User: The target is UPF0102 protein CGSHiGG_01960 from Haemophilus influenzae.

Target sequence: MFSLKRQQGASFEHQARLFLESKGLTFIAANQNFKCGELDLIMNDKETIVFVEVRQRSHSAYGSAIESVDWRKQQKWLDAANLWLAKQNMSLEDANCRFDLIAFGKTPQDIQWIPNFLD

Starting minibinder: DLFREFGLSGMSEADQRAFLAEVAARLRADGRVSYAEFVAVYERYAGGQEPRSALRFYRAVLRYLRRRQ

Modelled complex:
Amino acid sequence: MFSLKRQQGASFEHQARLFLESKGLTFIAANQNFKCGELDLIMNDKETIVFVEVRQRSHSAYGSAIESVDWRKQQKWLDAANLWLAKQNMSLEDANCRFDLIAFGKTPQDIQWIPNFLD
Amino acid sequence: DLFREFGLSGMSEADQRAFLAEVAARLRADGRVSYAEFVAVYERYAGGQEPRSALRFYRAVLRYLRRRQ
Repeated sequence: MFSLKRQQGASFEHQARLFLESKGLTFIAANQNFKCGELDLIMNDKETIVFVEVRQRSHSAYGSAIESVDWRKQQKWLDAANLWLAKQNMSLEDANCRFDLIAFGKTPQDIQWIPNFLD
Repeated sequence: DLFREFGLSGMSEADQRAFLAEVAARLRADGRVSYAEFVAVYERYAGGQEPRSALRFYRAVLRYLRRRQ
């Protein structure tokens, strides 16, 4: 096991939730798993469902860079979102939703929020 | 033009038509096209080109096709 561990990952997801709640979003669900992929965190921003990916940034010599995700790599995330939405009688085609990224550095206080990361 | 709006002017008209026809056929058959199915179809015609705003492109194509039935 090369990561700290599920404990540290769960801590970052919990800290992402707290951060977004402090910005006025409300919690819907976490850790929704489907055969095609998984959803880390789902929040509500007024009338918008927000699918949140939570990552730890690479802290290389040139600082943190968050690589864009081509749409082939987006496939699992969007398919999982569509399955979750279907349970709510919605679809990815029509739902009022967006996809955000939260990236942590070494500590929960080193946080970057990128709304509409897939736009 | 739909494809130009999303930065795909490099796709030939023949490829654009073939792509749209295949998505339309799936839409008629199932009443919907998932994003995964959409991507699989798109990649057969796109020659490695990636649309600007992938989710918006997906929605725009389906809206376009539903209007035409």

All structures and binding outcomes here are computed rather than measured.

The first trial mutates binder Y35, which rests against target Q75, L78 and L92. Is Y35K tolerated without loss of affinity?

Advisor: No, predicted affinity falls sharply, and no reliable bound arrangement emerges. A charged, flexible lysine probably cannot cover the two leucines as the ring does.

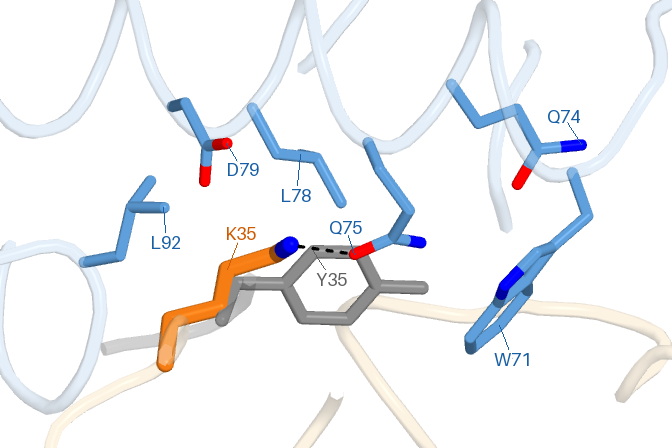
Y35K, with the old side chain gray, the new one orange, and target residues including Q75, L78 and L92 blue. Each close-up shows one of several predicted models, with close polar atoms joined by dashes; some don't hold up in repeat predictions, and the text doesn't count them.

User: Binder E43 forms a salt bridge with target R72. Would E43F bind any differently from the starting design?

Advisor: Yes, far more weakly in the prediction, with no dependable placement. Losing the glutamate's pairing with that arginine is a plausible cause.

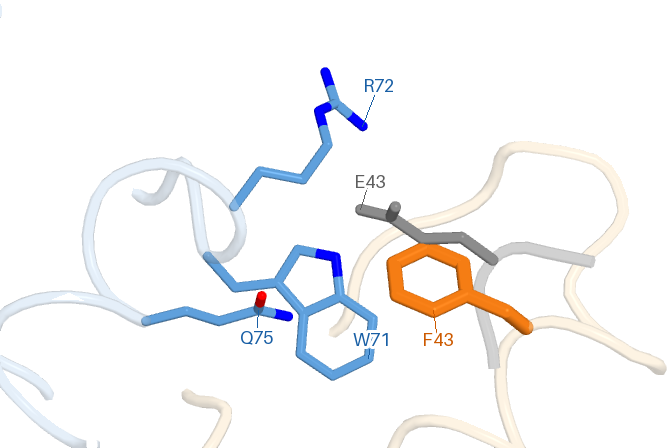
E43F beside target W71, R72 and Q75.

User: Binder Y42 and P51 touch target W71, while E43 meets target R72 and S53 meets target D119. True or false: Y42R/E43Q/P51L/S53V strengthens binding.

Advisor: False; predicted binding gets weaker, and the docking is uncertain. Removing a ring and a salt bridge may both contribute.

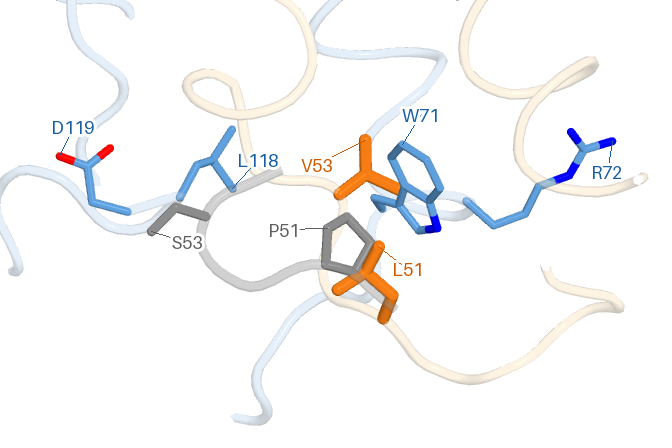
S53V and P51L, overlaid on the earlier pose, near target W71 and D119.

User: Binder E43 pairs with target R72, and E50 touches target W71 near D70. Binder R59 hydrogen-bonds to the target backbone at L92, E93 and A95, and L62 touches target E93. Does E43L/E50A/R59F/L62G compromise binding?

Advisor: Yes, severely, by prediction. No convincing complex forms, perhaps because polar links disappear and glycine loosens the fourth helix.

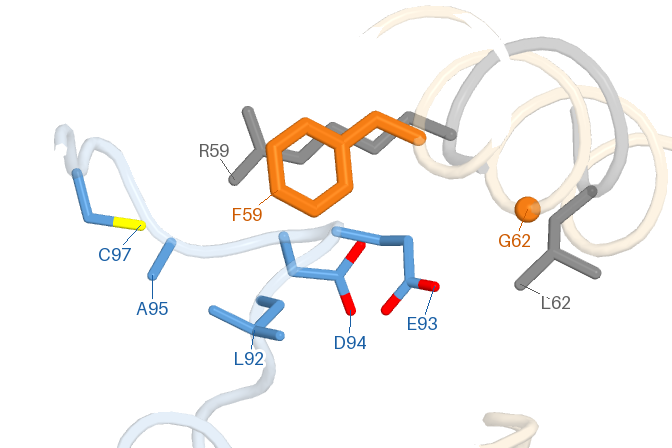
R59F and L62G beside target L92, E93 and A95.

User: Binder L55 lies against target L92 and F99, and R66 pairs with target E93. Changing them along with E43 and R59, is E43L/L55K/R59D/R66D tolerated?

Advisor: No, much of the computed affinity is lost, and the binder's position is unresolved. Lysine probably suits the hydrophobic patch poorly, while the aspartates could repel target E93.

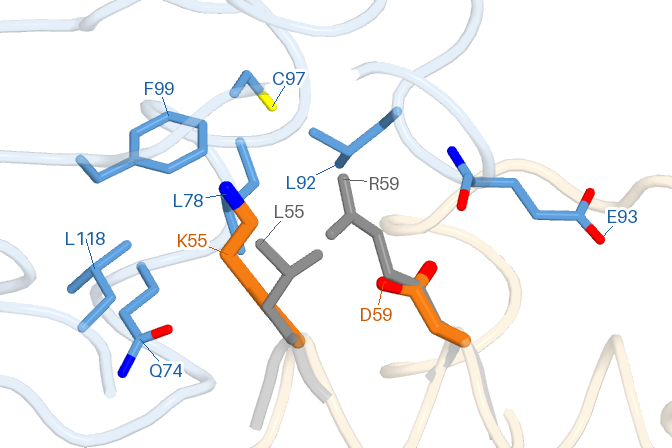
L55K and R59D, overlaid on the earlier pose, near target L92, E93 and F99.

User: Binder Y35 covers target Q75, L78 and L92, and the backbone of A36 hydrogen-bonds to target D79. Would Y35W/A36G bind any differently?

Advisor: Yes, it is predicted to bind more weakly. The tryptophan reaches target W71 and D79 but leaves L92, and glycine keeps the backbone bond. The lost leucine contact or a more flexible helix could be responsible.

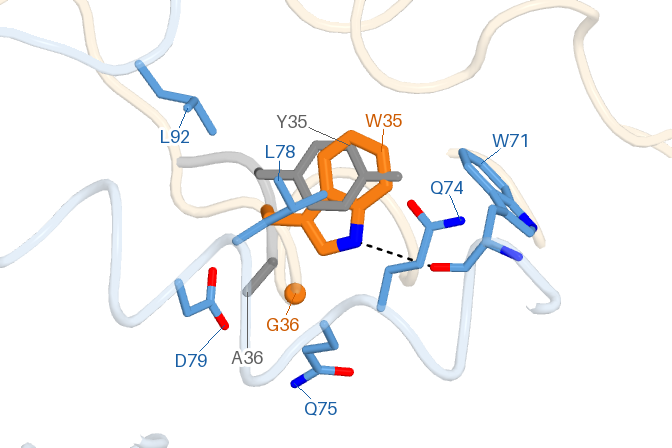
Y35W and A36G among target W71, Q75, L78, D79 and L92.

User: Binder L55 contacts target L92 and F99. True or false: L55W strengthens binding.

Advisor: True, predicted binding improves, and this becomes the working design. W55 nestles against target L78, C97, F99 and L118 and hydrogen-bonds to D119. Binder Y35 gains hydrogen bonds with target W71 and D79, though Y58 leaves target E93. The larger ring probably fills the hydrophobic patch more completely.

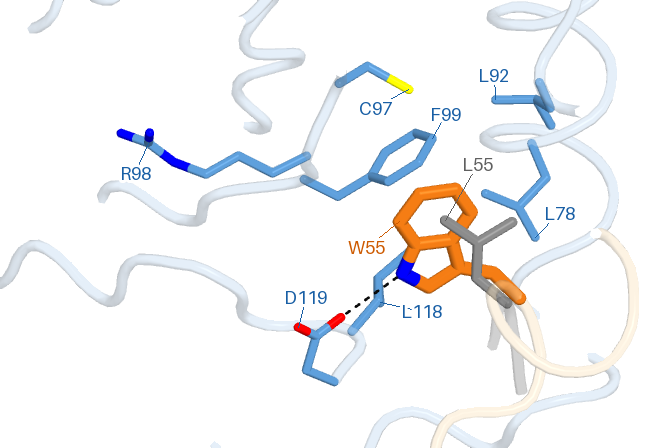
L55W among target L78, C97, F99, L118 and D119.

User: Binder L62 touches target E93, while binder R67 has no lasting contact. Does L62R/R67E compromise binding relative to the working design?

Advisor: Yes, modelled binding suffers greatly, with no trustworthy placement. The contacts do not explain this, and neither mutation can be blamed alone.

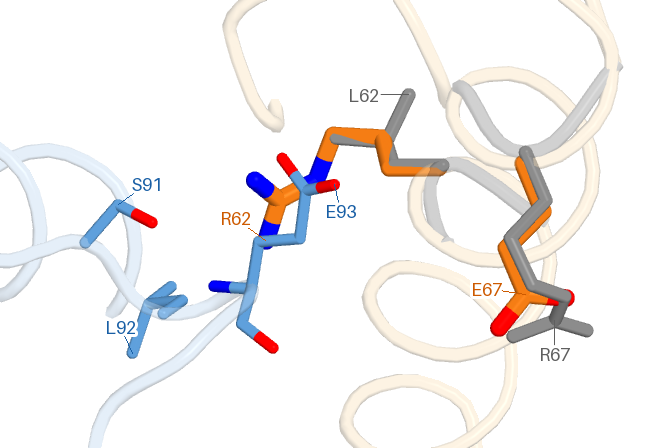
L62R and R67E, overlaid on the earlier pose, near target S91, L92 and E93.

User: Binder Y35 now lies against target Q74, Q75 and L78, and E43 still pairs with target R72. Is Y35R/E43D tolerated without loss of affinity?

Advisor: No, expected affinity drops steeply, and no clear complex emerges. As with lysine, a charge may be a poor substitute for the ring, and the shorter aspartate may not reach its partner.

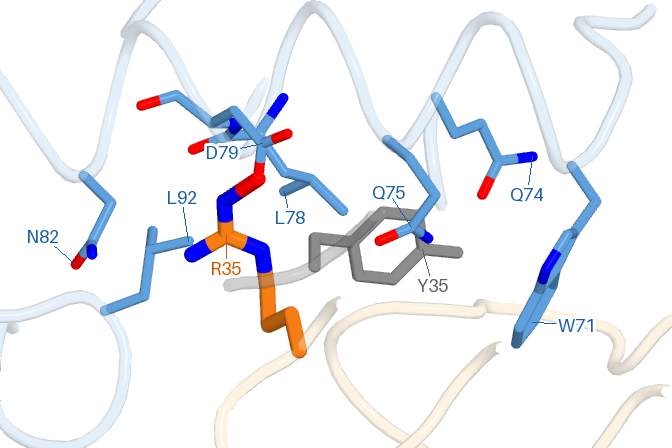
Y35R beside target Q74, Q75, L78 and D79.

User: Binder Y42 and E50 touch target W71, E43 meets target R72, and S53 meets target D119. Would Y42E/E43D/E50D/S53E change binding?

Advisor: Yes, it is computed to be far weaker, without a settled pose. Likely liabilities are stripping the ring from target W71 and placing an acid beside target D119.

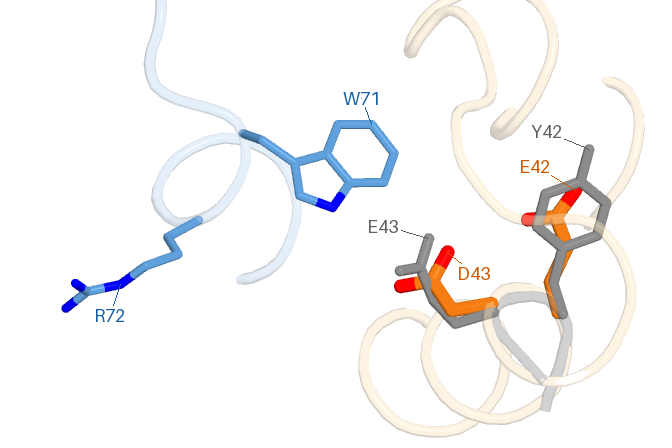
E43D and Y42E beside target W71 and R72.

User: Binder A36 contacts target Q75 and D79, V39 contacts target W71 and R72, and L62 contacts target E93. Binder F6 has no steady partner. True or false: F6L/A36V/V39T/L62R strengthens binding.

Advisor: True, modelled binding improves, and all four join L55W in the working design. The binder shifts, leaving L6 off the interface, while V36 only grazes target N82, T39 target Q75, and R62 target L92 and E93.

Binder R28 gains a salt bridge with target D94, and R32 a hydrogen bond to the target's E93 backbone. These may outweigh binder Y35 losing several contacts and binder D30 approaching the like-charged D94, but no single mutation can take credit.

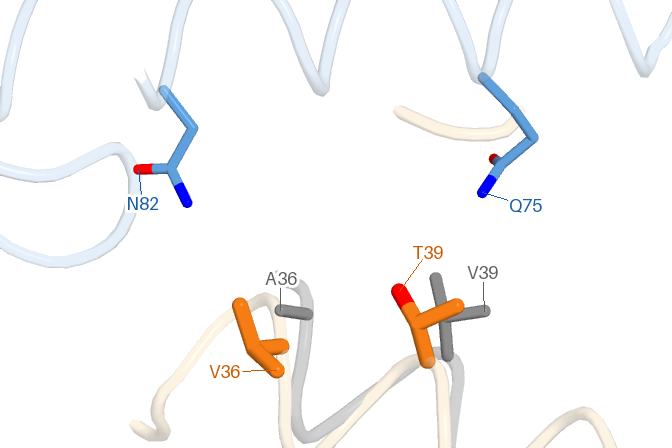
V39T and A36V near target Q75 and N82, with the old binder overlaid on the new pose.

User: Binder R28 pairs with target D94, E50 touches target W71, W55 fills the hydrophobic patch, and R56 touches target D119. Does R28P/E50D/W55Y/R56Y compromise binding?

Advisor: Yes, heavily, according to the prediction, which finds no reliable docking. A broken salt bridge and a smaller ring in the patch are plausible causes.

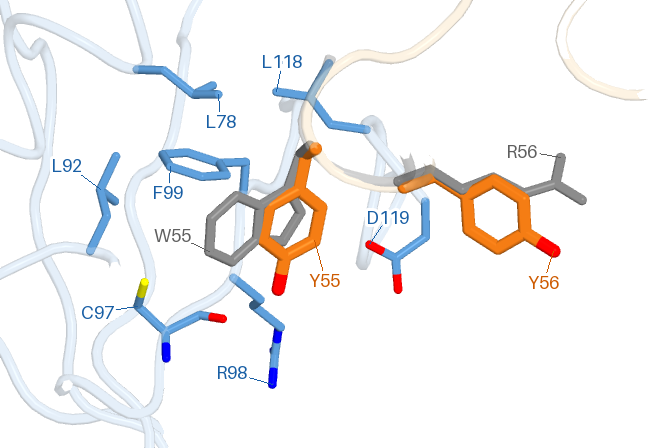
W55Y and R56Y, overlaid on the earlier pose, near target F99, L118 and D119.

User: Binder R28 and R32 pair with target D94, Y35 contacts target Q75, L78, L92 and E93, and Y42 touches target W71. Is R28H/R32S/Y35W/Y42D tolerated?

Advisor: No, predicted affinity declines. H28 and S32 hydrogen-bond to target E93, and W35 still covers both leucines, but D42 only brushes target W71 and Q75. The new bonds probably cannot replace the salt bridges and aromatic packing.

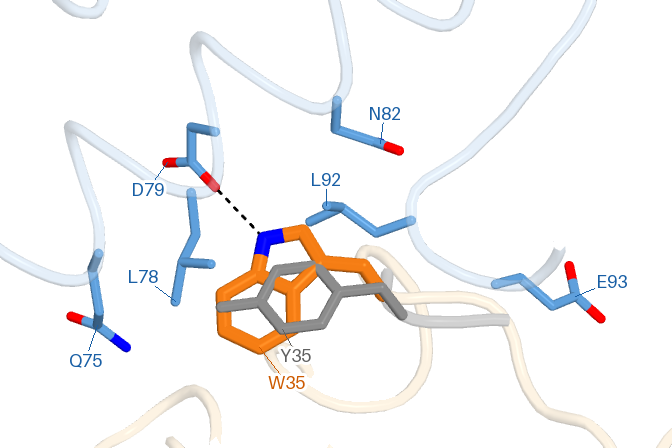
Y35W among target L78, D79, N82 and L92.

User: Binder L2, in the first helix, makes no steady target contact. Would L2F bind any differently?

Advisor: No, essentially no differently in the prediction, probably because F2 also stays off the interface. Binder R32 loses its bond to the target's D94 backbone at no evident cost. The mutation is not kept.

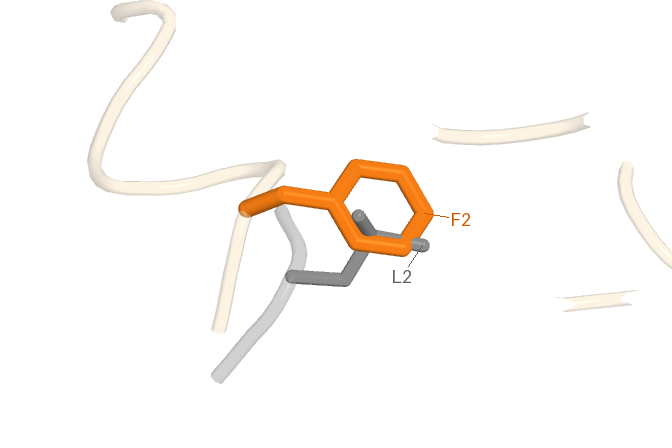
L2F, with no target residue close enough to draw.

User: Binder R32 pairs with target D94 and bonds to the target backbone at E93 and D94, while Y42 rests on target W71. True or false: R32K/Y42F strengthens binding.

Advisor: True, computed binding improves, and both enter the working design. K32 keeps the salt bridge without the backbone bonds, and F42 stays on target W71. Charge and ring seem to be what matter, though the contacts do not explain the gain.

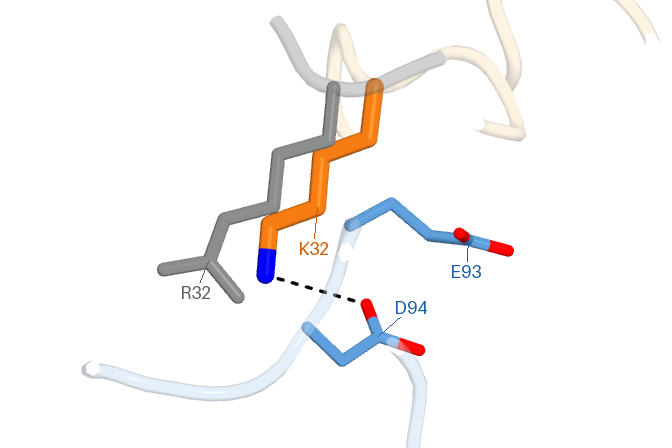
R32K beside target E93 and D94.

User: Binder V33 grazes target E93, and binder R62 bonds to that residue's backbone. Binder R56 and R59 meet target D119, the latter through a salt bridge. Does V33I/R56V/R59K/R62Y compromise binding?

Advisor: Yes, the predicted loss is large. I33, V56 and K59 preserve their predecessors' contacts, but Y62 has no steady partner. The missing hydrogen bond may contribute, although it hardly explains so large a drop.

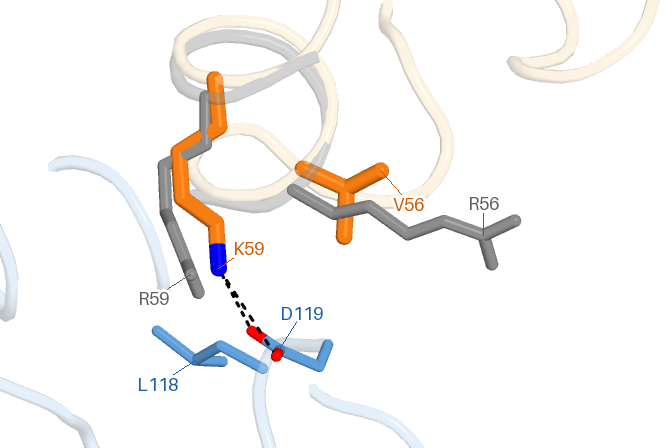
R56V and R59K beside target L118 and D119.

User: Binder Y35 covers target L78 and L92, Y58 brushes target E93, and R59 and R62 hold target D119 and E93. Is Y35M/Y58Q/R59L/R62A tolerated?

Advisor: No, modelled affinity falls a long way, and the pose is uncertain. Removing two rings and both arginines probably weakens packing and polar anchoring together.

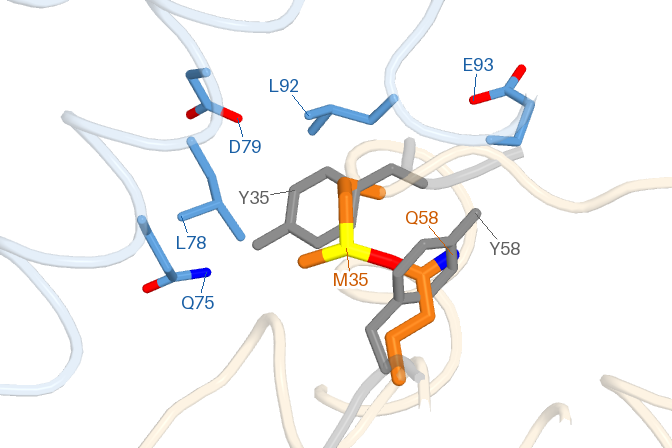
Y35M and Y58Q, overlaid on the earlier pose, near target L78, L92 and E93.

User: Binder K32 pairs with target D94, Y35 covers the target leucines, and E50 and A54 touch target W71. Would K32E/Y35F/E50K/A54M bind any differently?

Advisor: Yes, far more weakly, by prediction. The binder shifts: E32 and K50 lose their partners, and F35 leaves target L92 for Q75 and D79. M54 only skims target W71, which binder F42 and P51 abandon. Repulsion from target D94 and crowding at W71 may outweigh new polar links elsewhere.

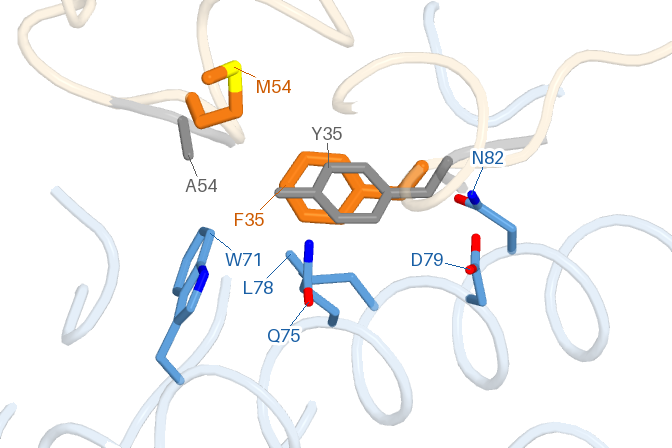
Y35F and A54M near target W71, Q75 and L78, with the old binder overlaid on the new pose.

User: Which design comes out best overall?

Advisor: The working design carrying F6L/R32K/A36V/V39T/Y42F/L55W/L62R. It is predicted to bind far better than the start, with a confidently modelled interface.

Final sequence: DLFRELGLSGMSEADQRAFLAEVAARLRADGKVSYVEFTAVFERYAGGQEPRSAWRFYRAVRRYLRRRQ

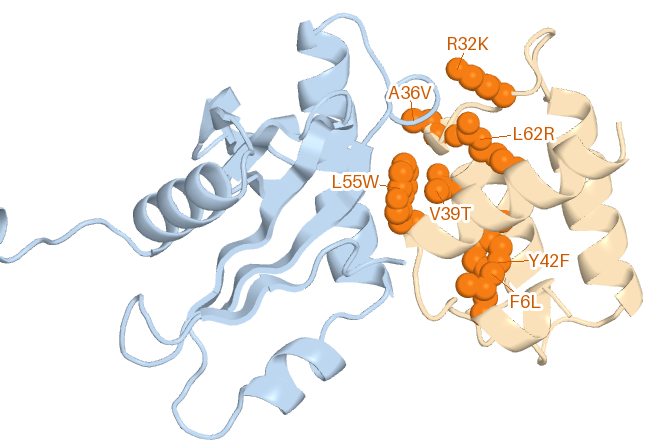
The final complex, with the target pale blue, the binder pale orange, and side chains that differ from the start as orange spheres.

User: What does this target want from a binder?

Advisor: The predictions favor an aromatic core. Tryptophan at binder position 55, the only improvement traced to one mutation, covers target L78, L92, C97, F99 and L118. Tyrosine at 35 covers target L78 and L92, and every variant replacing it fares worse. Phenylalanine at 42 surrounds target W71 together with binder E50, P51 and the small A54.

Around that core, they favor positive side chains facing the target's acidic loops: lysine at 32 for D94, arginine at 59 for D119, and arginine at 62 for the E93 backbone. These preferences come from combined mutations and are less certain; L62R appears in both a loss and a gain.

The predictions argue against charges at 35, 42 or 55, acids facing target E93, D94 or D119, and removing several polar anchors at once.